# Side-chain replacements in a minibinder against a Psychrobacter thioredoxin family protein

The target is a thioredoxin family protein from Psychrobacter.

Target sequence: MHNGNNIKALRARIIEASPNLCSAESSDKWWLLGTSGCHLCEIAEQLMVRFQSVQPITYENVDIADFNEDLMMEFATTIPVILTPSKRLDYPFSVMDLQQLLAHN

Starting minibinder: NKKKKEIRKVIIQMAQYQNKYDDGEMKEILMENLRKRIKKLEGLEEEKEIAKYYLRKLEKGELTKEELREFLREIQ

Modelled complex:
Amino acid sequence: MHNGNNIKALRARIIEASPNLCSAESSDKWWLLGTSGCHLCEIAEQLMVRFQSVQPITYENVDIADFNEDLMMEFATTIPVILTPSKRLDYPFSVMDLQQLLAHN
Amino acid sequence: NKKKKEIRKVIIQMAQYQNKYDDGEMKEILMENLRKRIKKLEGLEEEKEIAKYYLRKLEKGELTKEELREFLREIQ
Repeated sequence: MHNGNNIKALRARIIEASPNLCSAESSDKWWLLGTSGCHLCEIAEQLMVRFQSVQPITYENVDIADFNEDLMMEFATTIPVILTPSKRLDYPFSVMDLQQLLAHN
Repeated sequence: NKKKKEIRKVIIQMAQYQNKYDDGEMKEILMENLRKRIKKLEGLEEEKEIAKYYLRKLEKGELTKEELREFLREIQ
């Protein structure tokens, strides 16, 4: 898991590579990186929806198919990935991992 | 381009097929989904033929990560 400075730089690269991401409104949200047709990404989002129903988080789906070539290929084998403003969590993850992620903001 | 985004998703699924799944049943499901997604590429006939070429290599277990990057460059 990367430290906050590395994650801040990675999130900046993603904002530049994703025309659908509004930087001002997205800066505090969790991002669920994935794409449609990705089976593990569907499982991860089901978990996120259930977690959101009982915890006060906001998240956006971020489609890596919108990224530039290098960034897309960087994530193609690791998605689904959660990026918070300071932390990265790669699948597999559980509710306990999400709770820990929230606690360590 | 929305149409080229669908081919990029094919490339992502090919990468997932090679690297995320050890389960033969799940790999068969993903392969069938790849075939269906390629078949549905309307209006992208040249790119569809390119995708079929790389799919045959994937089915043979001969597709490399470098070749996936080449595929991505060919459709840009």

All structures and binding effects described here are computed rather than measured, and may be mistaken.

## 1. K9R and Q13L

With K9R and Q13L in its first helix, the variant is a better predicted binder than the start and becomes the current lead. Arg9 keeps lysine's salt bridge to target Asp63, while its hydrogen bond moves from target Ser36 to Thr35. Leu13 trades a hydrogen bond with the backbone of target Gly37 for nonpolar contact with Gly37 and Cys38, plausibly a better use of that surface.

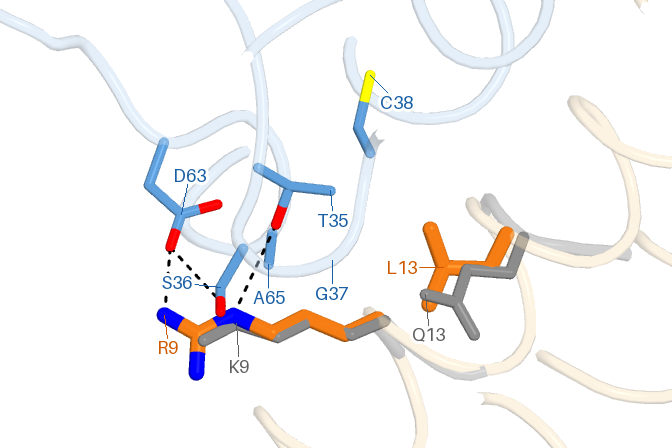
K9R and Q13L near target Thr35, Gly37, Cys38 and Asp63, with old side chains gray, new ones orange and target residues blue. Dashes in these pictures mark polar contacts in a single prediction; the text follows the consensus of the predictions, so the two can differ.

## 2. R8D and I11R

R8D with I11R is computed to be strongly unfavorable. Arg8 hydrogen-bonds to the backbone of target Ala65 and Phe67; aspartate loses these bonds and brings a negative charge near target Glu69. Arg11 pairs with that glutamate, apparently without offsetting the repulsion.

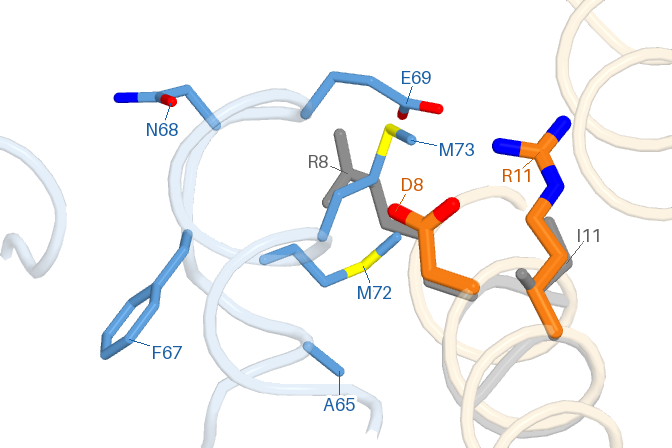
R8D and I11R near target Ala65, Phe67, Glu69 and Met72.

## 3. Q16N and L34I

The variant carrying Q16N and L34I ranks higher, and both replacements are carried forward. Asn16 keeps glutamine's hydrogen bonds to the backbone of target Ala76 and Ile79, while position 34 stays off the interface. Nearby, binder Lys20 and Tyr21 gain backbone bonds to target Thr78 and Leu40, respectively, so the shorter amide may let this region settle closer.

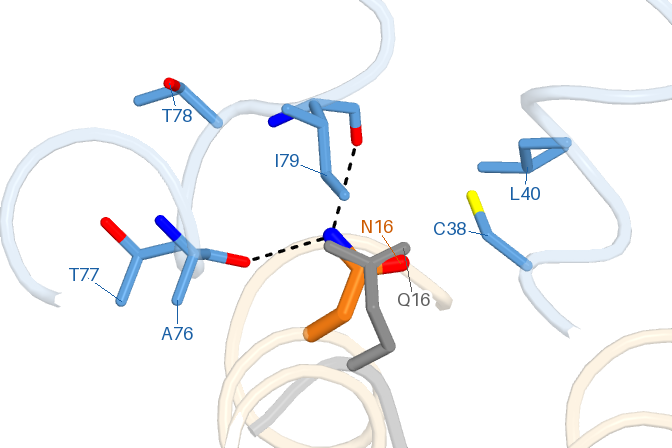
Q16N beside target Ala76 and Ile79.

## 4. R9M, L13A and L72R

Together, R9M, L13A and L72R are predicted to be very damaging. Met9 cannot maintain the polar bonds to target Thr35 and Asp63, and Ala13 falls short of target Gly37 and Cys38. In the fourth helix, Arg72 gains a salt bridge to target Glu69 but leaves target Met72. The lost nonpolar contacts may contribute, although no replacement is isolated.

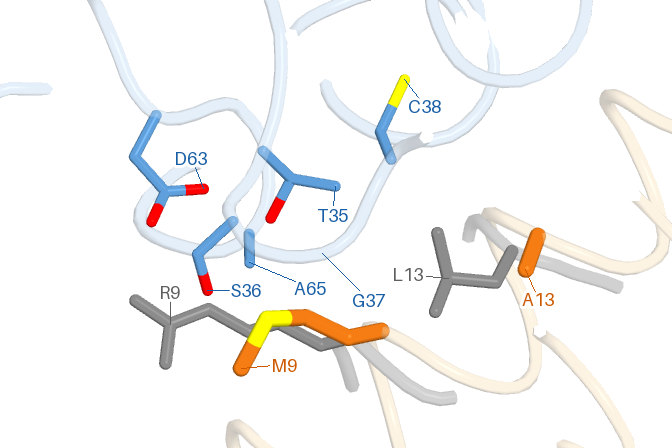
R9M and L13A near target Thr35, Gly37, Cys38 and Asp63.

## 5. R9K, I29L and Q76D

R9K, I29L and Q76D are predicted to be harmless, and the current lead stands. Lys9 bonds to target Ser36 without bridging to Asp63, which suggests that this salt bridge is dispensable. Leu29 only grazes target His39, which binder Leu30 now contacts, and Asp76 gives up a marginal contact with target Glu69.

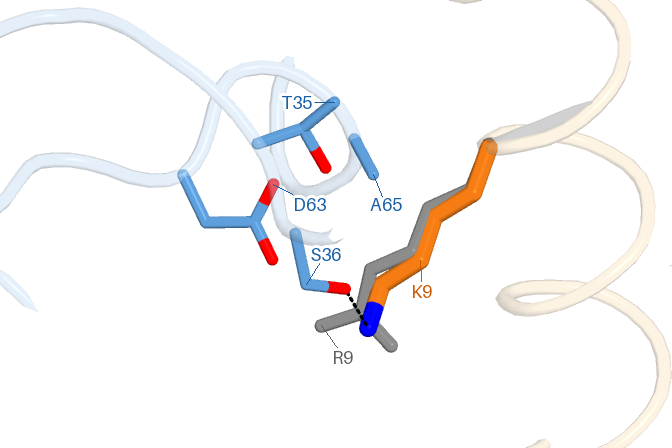
R9K beside target Thr35, Ser36 and Asp63.

## 6. K5Y and K20Y

Introducing K5Y and K20Y gives a poorer predicted binder. Tyr5 offers a hydrogen bond to target Asp63 where lysine formed salt bridges with Asp63 and Asp66. Tyr20 leaves target Thr78 and Tyr91 for His39 and Leu40, whose backbone binder Tyr21 no longer binds. Both lost charge pairing and competition between the rings are plausible causes.

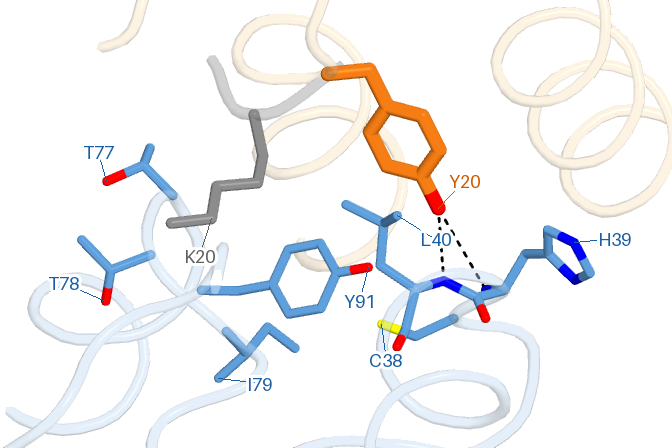
K20Y among target His39, Leu40, Thr78 and Tyr91.

## 7. R8L, I29A and R73M

The combination of R8L, I29A and R73M is predicted to be tolerated but is not retained. Leu8 loses arginine's backbone bonds yet still rests against target Met72, and Ala29 still meets target His39. Binder Met73 forfeits a salt bridge to target Glu69. These polar contacts therefore appear optional.

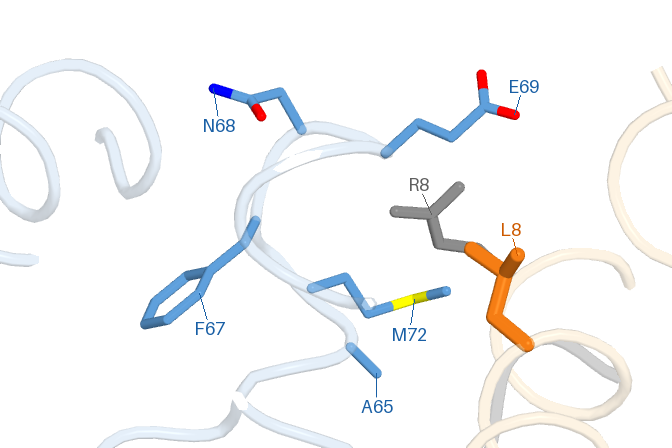
R8L near target Ala65, Phe67 and Met72.

## 8. L13S, A15F and Y21W

With L13S, A15F and Y21W, the design ranks far lower. Ser13, like alanine before it, loses target Gly37 and Cys38. Phe15 spreads from target Ala76 onto Met73 and Thr77. In the loop after the first helix, Trp21 touches target Leu40 but lacks tyrosine's backbone bonds to His39 and Leu40. The added bulk seems a poor substitute for these fitted contacts.

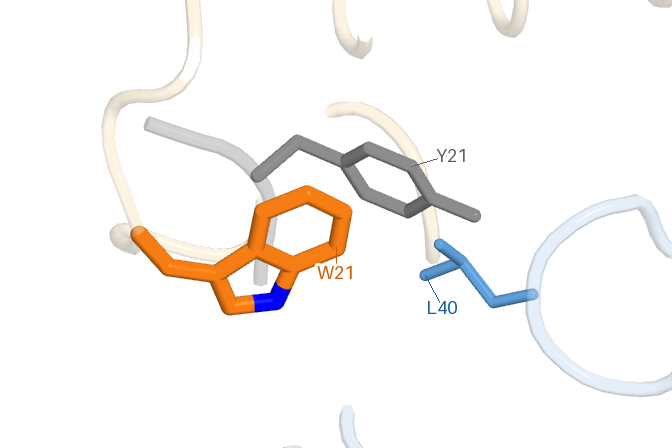
Y21W beside target Leu40, with the old binder laid onto the new pose.

## 9. R9E, L68V and L72I

R9E, L68V and L72I are computed to be unfavorable. Val68 meets target Met73 more firmly than leucine does, and Ile72 preserves its predecessor's contacts. The likelier cause is Glu9, which turns the salt bridge with target Asp63 into an encounter between like charges.

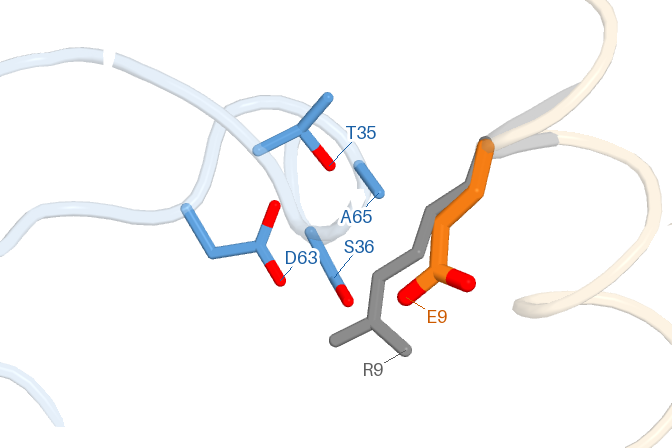
R9E near target Thr35, Ser36 and Asp63.

## 10. K5R, N16T and N33K

This variant, with K5R, N16T and N33K, ranks lower. Arg5 keeps the salt bridges to target Asp63 and Asp66, and Lys33 exchanges a backbone bond to target Gly37 for a salt bridge to Glu42. Thr16 hardly reaches target Ala76 and Ile79, so the missing amide bonds may explain the decline.

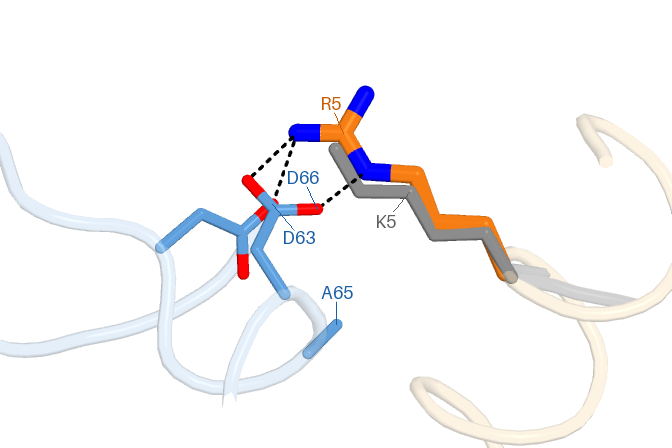
K5R beside target Asp63, Ala65 and Asp66.

## 11. N16F and L68F

Pairing N16F with L68F is predicted to be harmful. Phe68 contacts target Met73, while Phe16 lies against target Cys38 and Leu40 instead of bonding to Ala76 and Ile79. A phenyl ring cannot supply those backbone hydrogen bonds, and nonpolar contact apparently does not compensate.

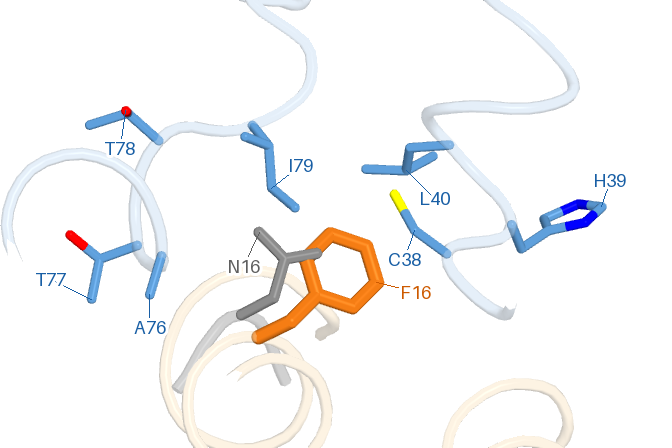
N16F among target Cys38, Leu40, Ala76 and Ile79.

## 12. R9V and K20R

R9V and K20R leave the ranking about the same and are not carried forward. Val9 loses the polar bonds to target Thr35 and Asp63, while Arg20 leaves target Thr78 and Tyr91 and merely brushes Leu40. The contacts do not explain this tolerance, which suggests that neither original side chain is essential.

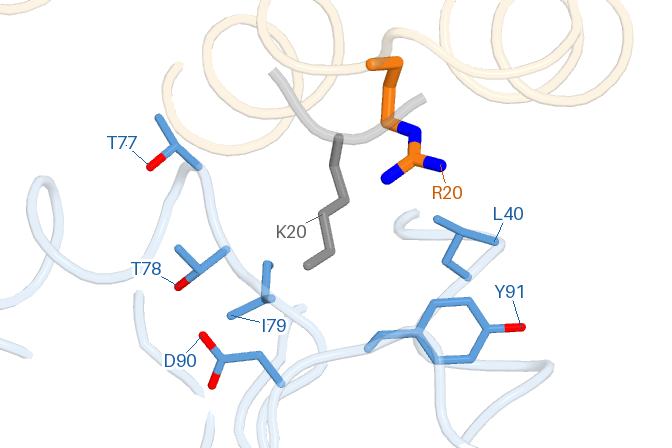
K20R near target Leu40, Thr78 and Tyr91.

## 13. N16W and R73Y

N16W with R73Y yields a poorer predicted binder. Trp16 covers target Cys38, His39 and Leu40 and still bonds to Ile79, but loses the bond to Ala76. Tyr73 drops the salt bridge to target Glu69, a loss tolerated with R73M, so suspicion falls on the bulky ring at position 16.

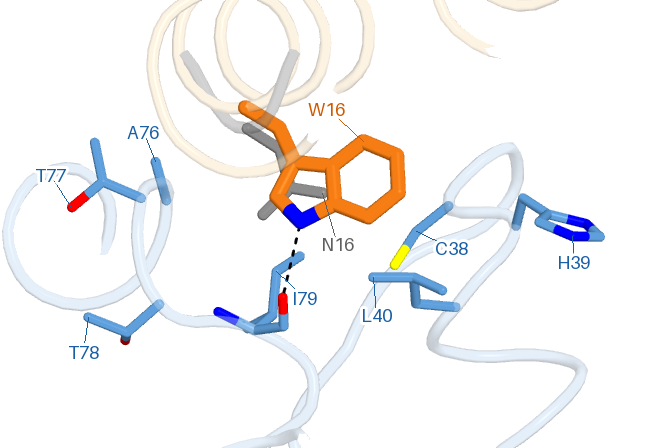
N16W among target Cys38, His39, Leu40, Ala76 and Ile79.

## 14. I12K, K20I and R37E

The replacements I12K, K20I and R37E are predicted to be severely damaging. The complex cannot be modelled reliably, so the new contacts are unknown. In the current lead, Ile12 nestles among target Thr35, Ile64, Ala65, Met72 and Ala76, and burying a charge there is probably costly. Disrupting Lys20's bonds to target Thr78 and Tyr91, or Arg37's to target Ser36, could also contribute.

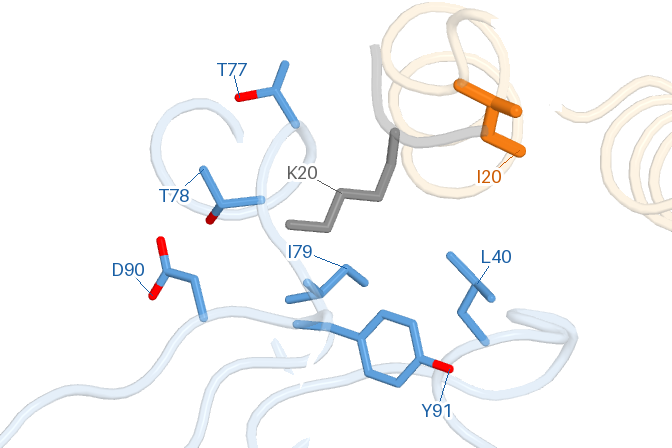
K20I near target Thr78 and Tyr91, with the variant laid onto the earlier design's pose.

## 15. N19A, L44M and I75V

N19A, L44M and I75V are predicted to be advantageous, and the variant becomes the current lead. Ala19 touches target Thr77 just as asparagine does, while positions 44 and 75 make no lasting target contact. The contacts offer no explanation, though alanine's preference for helices might help.

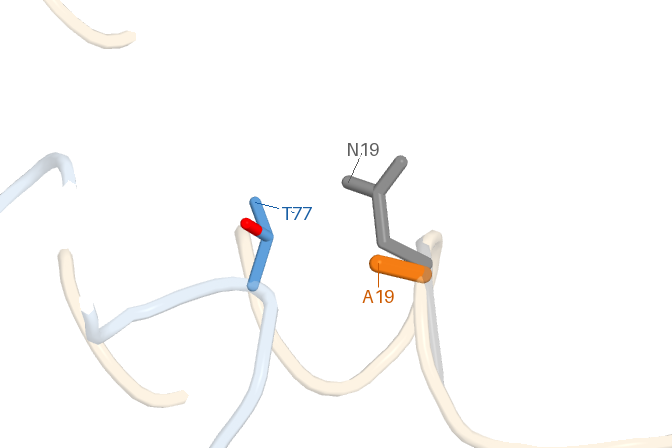
N19A beside target Thr77.

## 16. N16D and L30S

N16D and L30S are computed to be unfavorable. Aspartate matches asparagine in size but lacks its hydrogen-bond donor, which probably explains why the bonds to target Ala76 and Ile79 disappear. Ser30 also loses leucine's faint contact with target Gly37, Cys38 and His39.

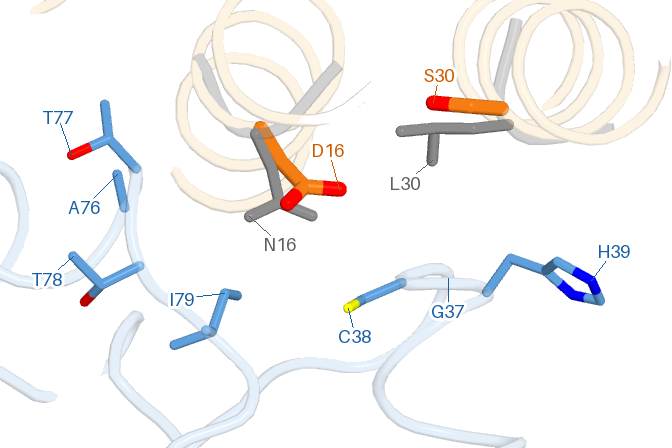
N16D and L30S near target Gly37, His39, Ala76 and Ile79.

## 17. R8V and K20W

With R8V and K20W, the variant ranks lower. Val8 touches target Ala65 and Met72 without arginine's backbone bonds, a loss tolerated with leucine. Trp20 moves from target Thr78 and Tyr91 to Leu40, and binder Tyr21 loses target His39. The resemblance to K20Y suggests that large rings suit position 20 poorly.

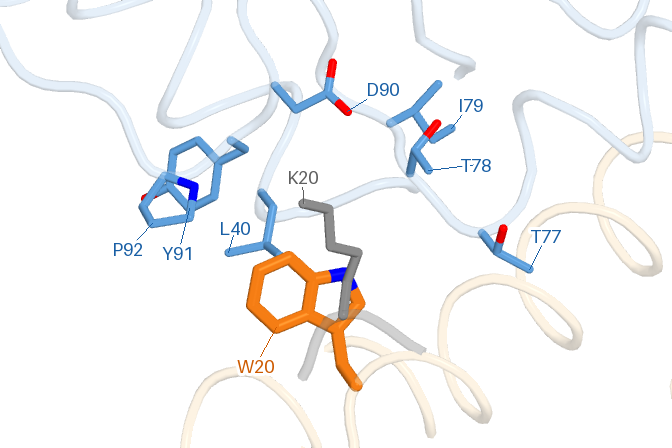
K20W near target Leu40, Thr78 and Tyr91.

## The final design

The best design is variant 15, a far better predicted binder than the start, with a confidently modelled interface. It carries K9R, Q13L, Q16N, N19A, L34I, L44M and I75V.

Final sequence: NKKKKEIRRVIILMANYQAKYDDGEMKEILMENIRKRIKKLEGMEEEKEIAKYYLRKLEKGELTKEELREFLREVQ

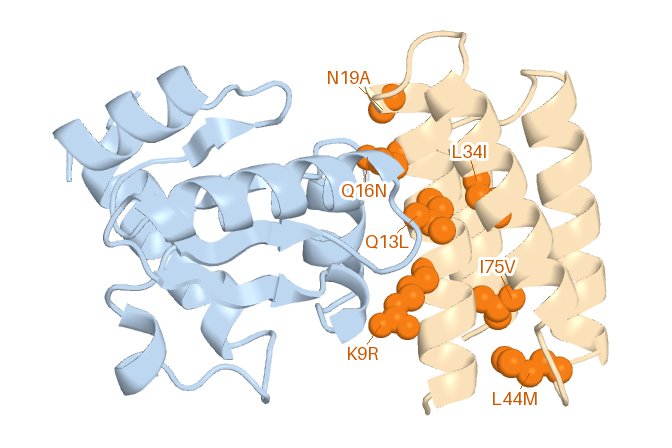
The final complex, with the target pale blue, the binder pale orange and side chains that differ from the start as orange spheres.

## What the target favors

The predictions favor an interface carried by the binder's first helix, although no replacement is tested alone. Its core is nonpolar, with Ile12 against target Ile64, Ala65, Met72 and Ala76, and Leu13 over target Gly37 and Cys38. Position 16 favors asparagine, a short amide that bonds to the backbone of target Ala76 and Ile79, and alanine suffices at position 19. Beyond this helix, Tyr21 engages target His39 and Leu40, and Leu72 covers target Met72 and Met73.

Near the target's acidic Asp63, Asp66 and Glu69, the favored design has basic residues at positions 5, 8 and 9, though leucine at 8 and valine at 9 appear tolerated. The predictions argue against acids at 8, 9 or 16, a charge at 12, small side chains at 13, and aromatic rings at 16 or 20.